# A minibinder against a putative PIN family toxin

The starting design is a 91-residue minibinder that lies across a largely helical face of its target, a putative PIN family toxin component of a toxin-antitoxin system from unclassified Alphaproteobacteria.

Target sequence: MMRLILDANVIVSSLIKPEGIPGVILREILFNNSHTLLLSEKIVNELRRVLRYPKVRKYISLSDDQLDFWVTSLEMIAHDVCPRFQYDPIVLEEPDDDTYIITAIEGKANCIISGDKHLLKLNPYKGLPILKPSDFLKSSH

Starting binder sequence: RHFQILDEDVPPDAPFTKEQFDAGLDRMFGKIRPAAKRMHREVAEELFAKGPLTQAELRELLAAFIVALAEGTYPSPLDVVRPFRAELARR

Folding the sequences together gives this model.
Amino acid sequence: MMRLILDANVIVSSLIKPEGIPGVILREILFNNSHTLLLSEKIVNELRRVLRYPKVRKYISLSDDQLDFWVTSLEMIAHDVCPRFQYDPIVLEEPDDDTYIITAIEGKANCIISGDKHLLKLNPYKGLPILKPSDFLKSSH
Amino acid sequence: RHFQILDEDVPPDAPFTKEQFDAGLDRMFGKIRPAAKRMHREVAEELFAKGPLTQAELRELLAAFIVALAEGTYPSPLDVVRPFRAELARR
């Protein structure tokens, strides 16, 4: 049983290049009944924000309605983590990244999968692995 | 945000009804574009036409949507639902 968090950029990469490593990871999570994708409202809000950047949007052939449908389908399949506690600052260089750590704690995540250097340098955070996609894929094979 | 359609504490073979699906969509109202909500409702009509699914079957469908849209091989969600329903009928 693997409870996994993907940062927003990993999720976006899985859409833009489904045959790439982020896309392979997402498919393994979705089609393995031993795996759970964890999301929270803040992670979904960040995902929607990143998808609207012109630099990102131009690589996505889906209509706005199809894209919203795609995000909604992720929300439906994922386990929604609703954090209940207050935390001291965690990711000092990028406080907006605290949501990934907080979601992982309260959702009992086994791993955070991220390419963000501010998150990666915390690895392991109190025993929680924080791995880039390629390293996660190597460890699962 | 307290939206939960698939519940990890519910058995995978537990029934999941169209009414539960539609109620879930209503709880997400205001976060979903109206056209996307209509698209989900159209999916629900086709998907639940023969009665409820199991929770596991709904998970399979959602996974199929996510992958098919990313691959760009299906212009609409109904292009995913119809083959999925055909496969369910063979089980």
């Amino acid at each position: 049983m693997m409870r996994l968090i993907l940062d927003a950029n990993v999720i976006v990469s899985s859409l833009i290049k489904p045959e790439g490593i982020p896309g392979v990871i997402l498919r393994e999570i979705l089609f393995n009944n031993s795996h759970t994708l964890l999301l929270s409202e803040k992670i979904v809000n960040e995902l929607r924000r990143v998808l609207r950047y012109p630099k990102v949007r131009k690589y996505i052939s889906l209509s706005d309605d199809q894209l919203d449908f795609w995000v909604t389908s992720l929300e439906m399949i994922a386990h929604d983590v609703c954090p209940r506690f207050q935390y001291d600052p965690i990711v000092l260089e990028e406080p907006d990244d605290d949501t990934y750590i907080i979601t992982a704690i309260e959702g009992k995540a086994n791993c955070i999968i991220s390419g963000d250097k501010h998150l990666l340098k915390l690895n392991p955070y109190k025993g929680l692995p924080i791995l880039k996609p390629s390293d996660f894929l190597k460890s699962s094979h | 945000r307290h939206f939960q359609i698939l519940d990890e504490d519910v058995p995978p073979d537990a029934p999941f009804t169209k009414e539960q699906f539609d109620a879930g969509l209503d709880r997400m109202f205001g976060k979903i574009r109206p056209a996307a909500k209509r698209m989900h409702r159209e999916v629900a009509e086709e998907l639940f036409a023969k009665g409820p699914l199991t929770q596991a079957e709904l998970r399979e469908l959602l996974a199929a949507f996510i992958v098919a849209l990313a691959e760009g091989t299906y212009p609409s969600p109904l292009d995913v639902v119809r083959p999925f329903r055909a496969e369910l009928a063979r089980r």

The binder's first three helices cover a mostly hydrophobic patch that includes target Leu30, Phe69, Trp70, Met76 and Ile77. Its N-terminal tail runs beside target Ala78 to Cys82, and its loop residue Arg33 forms a salt bridge with target Asp65.

Every structure here is computed, and every binding outcome is inferred from those models rather than measured. Each design makes changes to the running best binder and is compared with it.

## Around target Phe69

Does binding get worse or better with M39R? Worse, the prediction says. Binder Met39, in helix 2, rests against target Phe69, whereas arginine forms a salt bridge with target Asp65. The new charge pair apparently does not repay the lost hydrophobic contact, and the starting design stays.

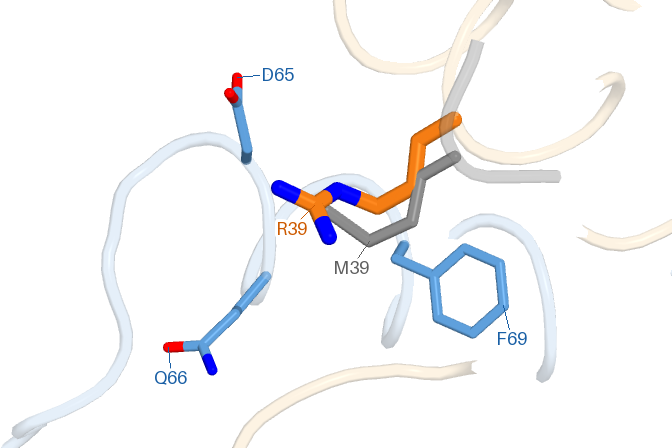
M39R near target Asp65, Gln66 and Phe69, with the old side chain gray, the new one orange and target residues blue. Here and below, any dashes link polar atoms that lie close in one sampled model; a bond that most other predictions lack is treated as absent in the text.

Do A36R, F65H and L69V together reduce the binder's hold? Yes, the predicted hold is reduced. Binder Arg36 gains a salt bridge to target Asp68, and binder His65 a hydrogen bond to target Ser73. However, the shorter Val69 no longer reaches target Gln66 or Phe69, and binder Arg33 loses its salt bridge. No single change can be blamed, and all are dropped.

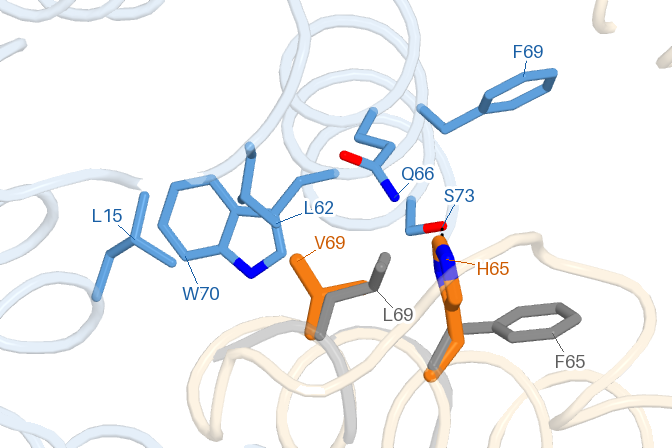
L69V and F65H near target Leu62, Phe69, Trp70 and Ser73.

Will the target be bound less tightly after H40F? No, more tightly, in the model. Binder His40, in helix 2, touches target Phe69 and Met76. Phenylalanine keeps both and adds target Thr72, and its larger, nonpolar ring probably suits this greasy surface better. This design becomes the running best.

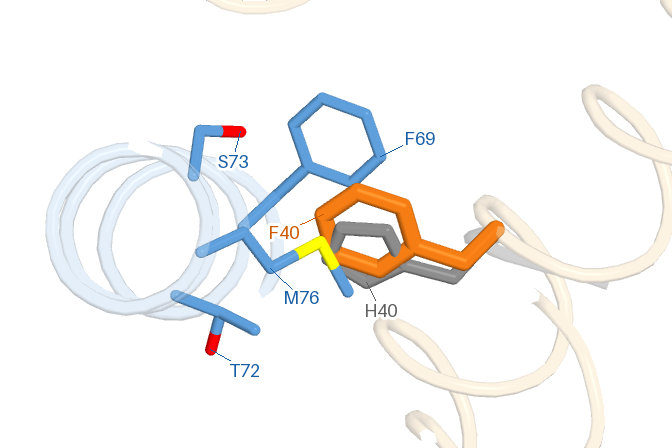
H40F beside target Phe69, Thr72, Ser73 and Met76.

## Helix 3 and its neighbors

Is binding worse or better with H2Q, F65Y and I66F? Far worse, by prediction. In the binder's tail, Gln2 touches target Asp80 where histidine touched Cys82. Binder Tyr65 stays against target Phe69, but Phe66 loses isoleucine's contact with target Ser73 and its backbone hydrogen bond to target Trp70. The ring may be too bulky there, though the changes cannot be separated. None is kept.

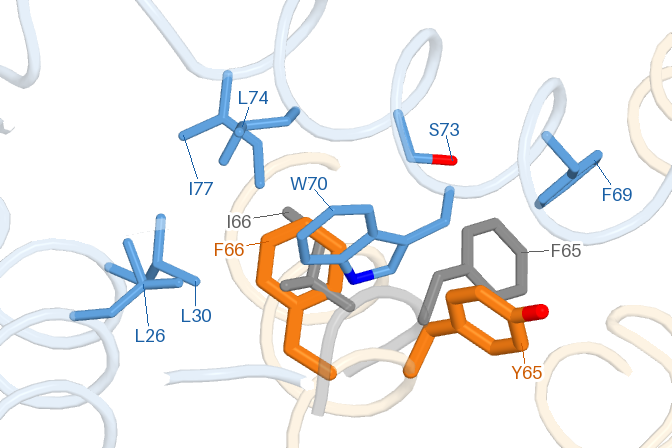
I66F and F65Y near target Leu30, Phe69, Trp70, Ser73 and Leu74.

Does R59V loosen the hold? Yes, a looser hold is expected. Binder Arg59, in helix 3, hydrogen-bonds to the backbone of target Ile29, Leu30, Asn32 and His35. Valine has no side-chain donors and retains only the contact with target Ile77, which likely explains the loss. Arginine stays.

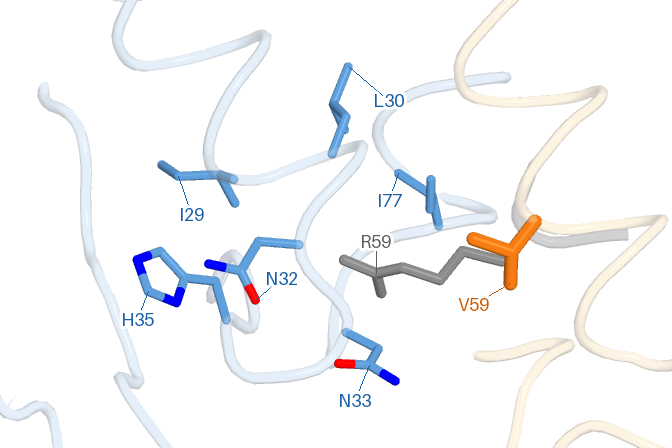
R59V near target Ile29, Leu30, Asn32, His35 and Ile77.

Will the target be bound less tightly after F40M? Yes, less tightly, as computed. Binder Met40 touches the same target residues as phenylalanine, although binder Phe3 loses contact with target Met76. A flexible chain may cover this surface less well than a flat ring, so Phe40 remains.

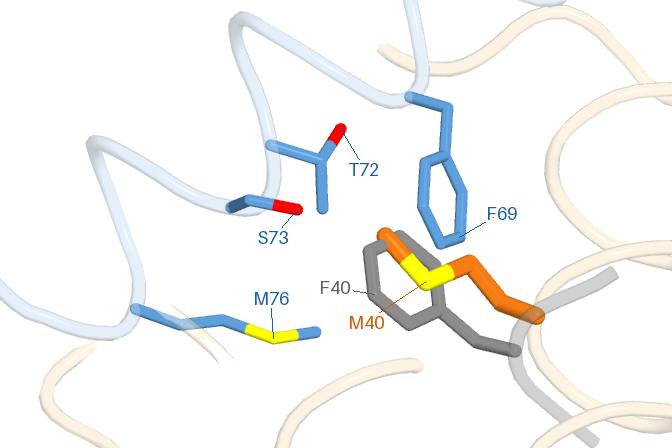
F40M beside target Phe69, Thr72 and Met76.

Does binding get worse or better with I66V? Most likely neither, the model suggests. Like isoleucine, binder Val66 nestles among target Leu30, Trp70, Ser73 and Leu74 and makes the backbone hydrogen bond. A slightly smaller aliphatic side chain seems sufficient, even with some contacts to target Met76 and Ile77 lost elsewhere. The running best keeps Ile66.

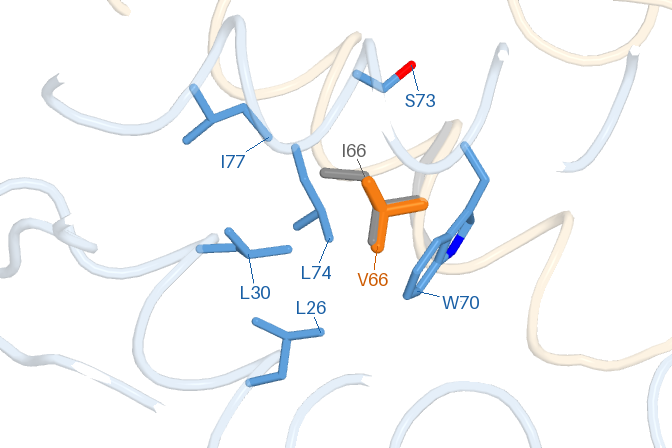
I66V among target Leu30, Trp70, Ser73 and Leu74.

Does I66W reduce how well the binder holds on? Yes, the predicted hold is greatly reduced. Binder Trp66 reaches target Ser14 and Leu26 but gives up Ser73, Leu74 and the backbone hydrogen bond to Trp70. The pocket appears too small to seat a large ring in isoleucine's place, and the change is discarded.

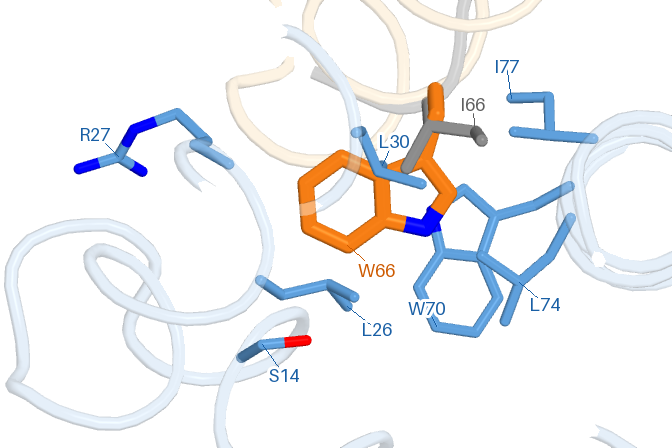
I66W near target Ser14, Leu26, Leu30, Trp70 and Leu74.

Will the target be bound less tightly after L62F? Yes, less tightly, according to the prediction. Either side chain at this helix 3 position meets target Met76 and Ile77, but with the ring present, binder Phe21 loses touch with target Met76. Crowding is a plausible cause, and the binder keeps its leucine.

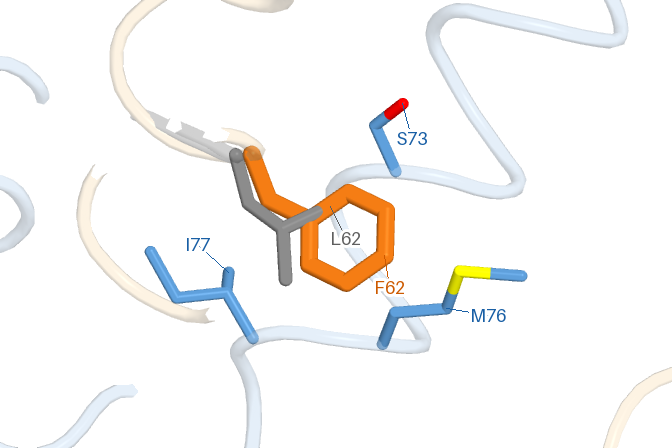
L62F beside target Ser73, Met76 and Ile77.

## The loops and the helices between them

Is binding worse or better with Y74L? Neither, as modelled. Binder Tyr74, in the loop after helix 3, only grazes target Gln66 and Phe69, and leucine makes no consistent contact. There seems little to lose here, and the running best stands.

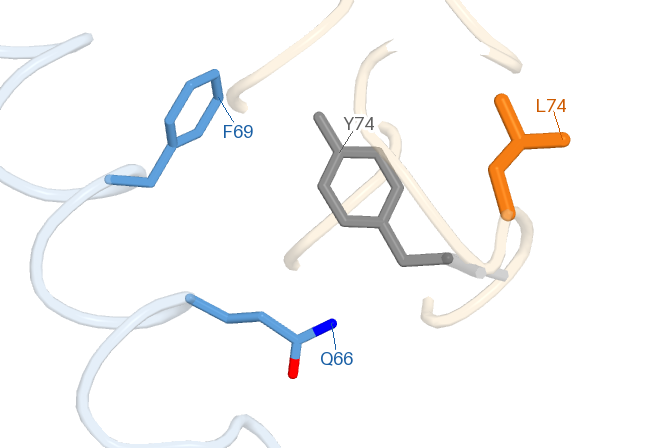
Y74L near target Gln66 and Phe69.

Do F40W, I66L and Y74F weaken the hold? No, the computed hold is about the same. Binder Trp40 adds a contact with target Ser73, Leu66 reproduces isoleucine's contacts, and Phe74 stays peripheral. Elsewhere, binder Leu25 leaves target Met76 and binder Arg59 loses its bond to target Asn32. Gains and losses could be cancelling, and the set is not adopted.

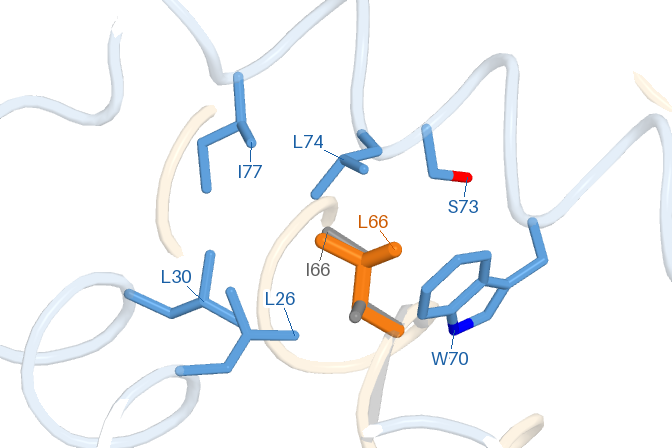
I66L among target Leu30, Trp70, Ser73 and Leu74.

Will the target be bound less tightly after I32L, Y74K and P77E? Yes, much less tightly, the model predicts. Binder Leu32 preserves a loop contact with target Thr72, while Lys74 has no lasting partner. In helix 4, binder Pro77 lay against target Phe69, but glutamate merely brushes target Gln66. Losing that nonpolar contact may matter, though this design cannot isolate it. All three changes are dropped.

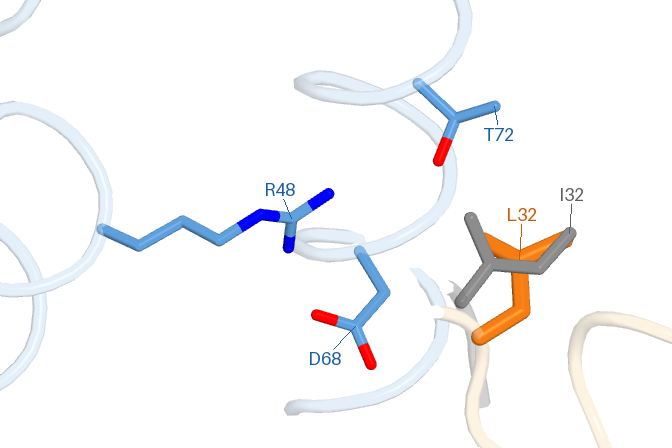
I32L near target Arg48, Asp68 and Thr72.

## The ends of helix 3 and the tail

Does binding get worse or better with R1S, A64E and L69K? Better, by prediction. Binder position 1 remains marginal, while Glu64 rests on target Phe31, which alanine hardly reached. Binder Lys69 keeps target Leu62 and Trp70, presumably through the hydrocarbon part of its side chain, but lets go of Phe69. Binder Arg59 also gains a hydrogen bond to target Asn33. The credit belongs to the set, which becomes the running best.

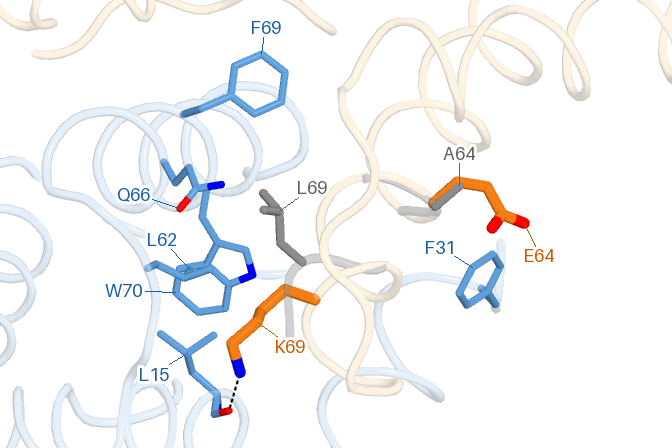
L69K and A64E near target Phe31, Leu62, Phe69 and Trp70.

Does R59L reduce the hold? Yes, it is expected to. Binder Leu59 still touches target Ile77, but the hydrogen bonds to the target's Ile29 to His35 stretch vanish, as does the salt bridge from binder Glu8 to target Arg3. As with valine, hydrophobic contact seems a poor substitute for arginine's donors, so Arg59 stays.

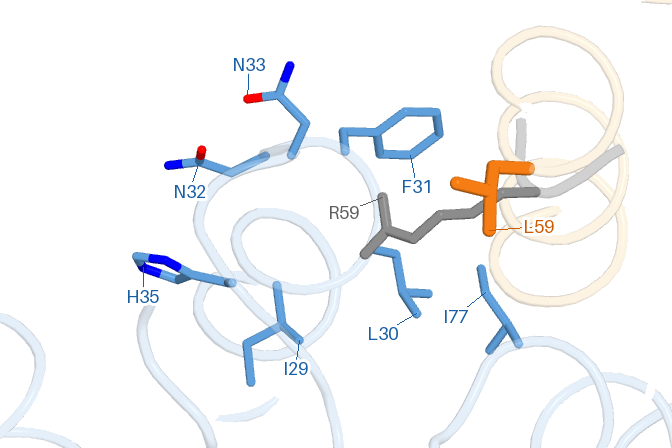
R59L near target Ile29, Leu30, Asn32, Asn33, His35 and Ile77.

Will the target be bound less tightly after E8R, A63M and P77E? Yes, far less tightly, in the model. Reversing the charge at binder position 8 trades the salt bridge with target Arg3 for hydrogen bonds to target Asn33, His35 and Thr36. Binder Met63 still meets target Leu30 and Phe31, and Glu77 this time keeps target Phe69, but binder Arg59 loses part of its network. Charge repulsion or crowding could each contribute, and none of the changes is kept.

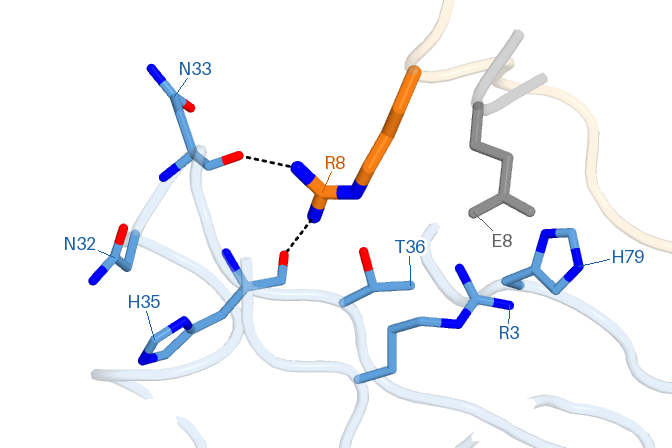
E8R near target Arg3, Asn33, His35, Thr36 and His79.

## The target's Phe69 helix and its surroundings

Is binding worse or better with F65L? Most likely neither, as computed. Binder Leu65, in helix 3, sits against target Phe69 just as phenylalanine does, which suggests that the contact needs no aromatic ring. The running best retains Phe65.

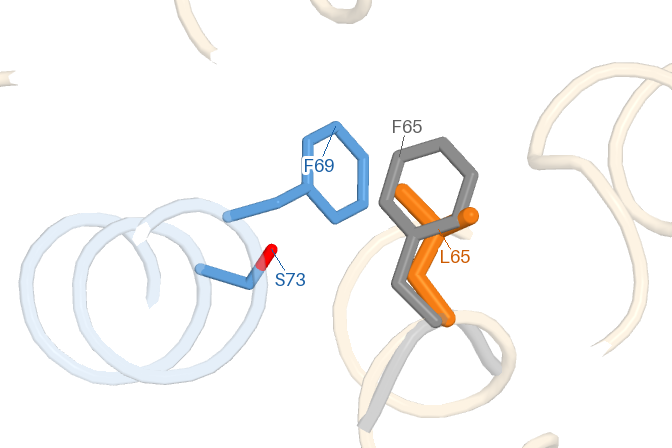
F65L beside target Phe69 and Ser73.

Does K31R reduce the binder's hold? No, the predicted hold is essentially unaffected. Binder Lys31, in the loop before helix 2, has only fleeting contacts in the running best. Arginine forms salt bridges with target Glu41 and Glu75 and a backbone hydrogen bond to target Arg48, while binder Arg59 loses its backbone bond to target Asn32. Salt bridges at the edge may add little because water competes for the charges. Lysine stays.

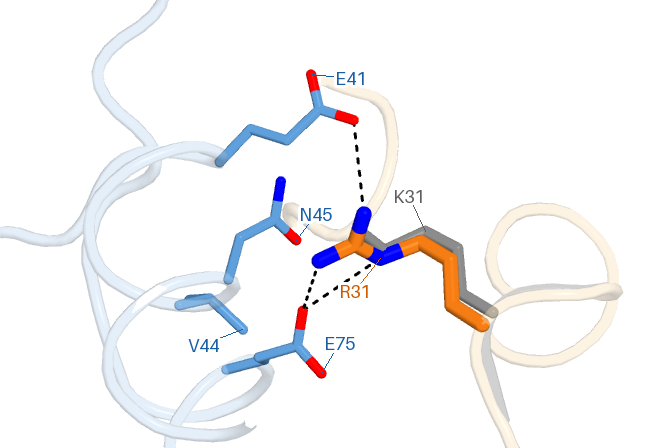
K31R near target Glu41, Val44, Asn45 and Glu75.

## What this target wants from a binder

The best design overall carries R1S, H40F, A64E and L69K. It is predicted to bind better than the start, and its interface is modelled with confidence.

Final binder sequence: SHFQILDEDVPPDAPFTKEQFDAGLDRMFGKIRPAAKRMFREVAEELFAKGPLTQAELRELLAEFIVAKAEGTYPSPLDVVRPFRAELARR

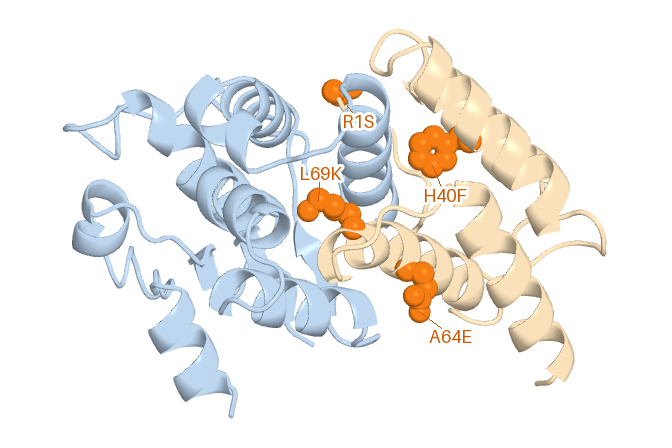
The final complex, with the target pale blue, the binder pale orange and side chains that differ from the start shown as orange spheres.

The predictions favor hydrophobic side chains matched to their sites. Binder position 40 prefers an aromatic ring such as phenylalanine over target Phe69, Thr72 and Met76. Position 66 suits a compact aliphatic residue between target Leu30 and Trp70, while position 62 prefers leucine to phenylalanine. Methionine at 39 and phenylalanine or leucine at 65 cover target Phe69.

Among polar residues, the models most clearly favor binder Arg59, with its hydrogen bonds to the target backbone. Ser1, Glu64 and Lys69 are supported only as a group, and positions 31 and 74 tolerate the single changes tried.

The predictions argue against large rings at binder position 66, aliphatic replacements for Arg59, and trading Met39's packing for a salt bridge. E8R and P77E also deserve caution, although they appear only in combinations predicted to bind much worse.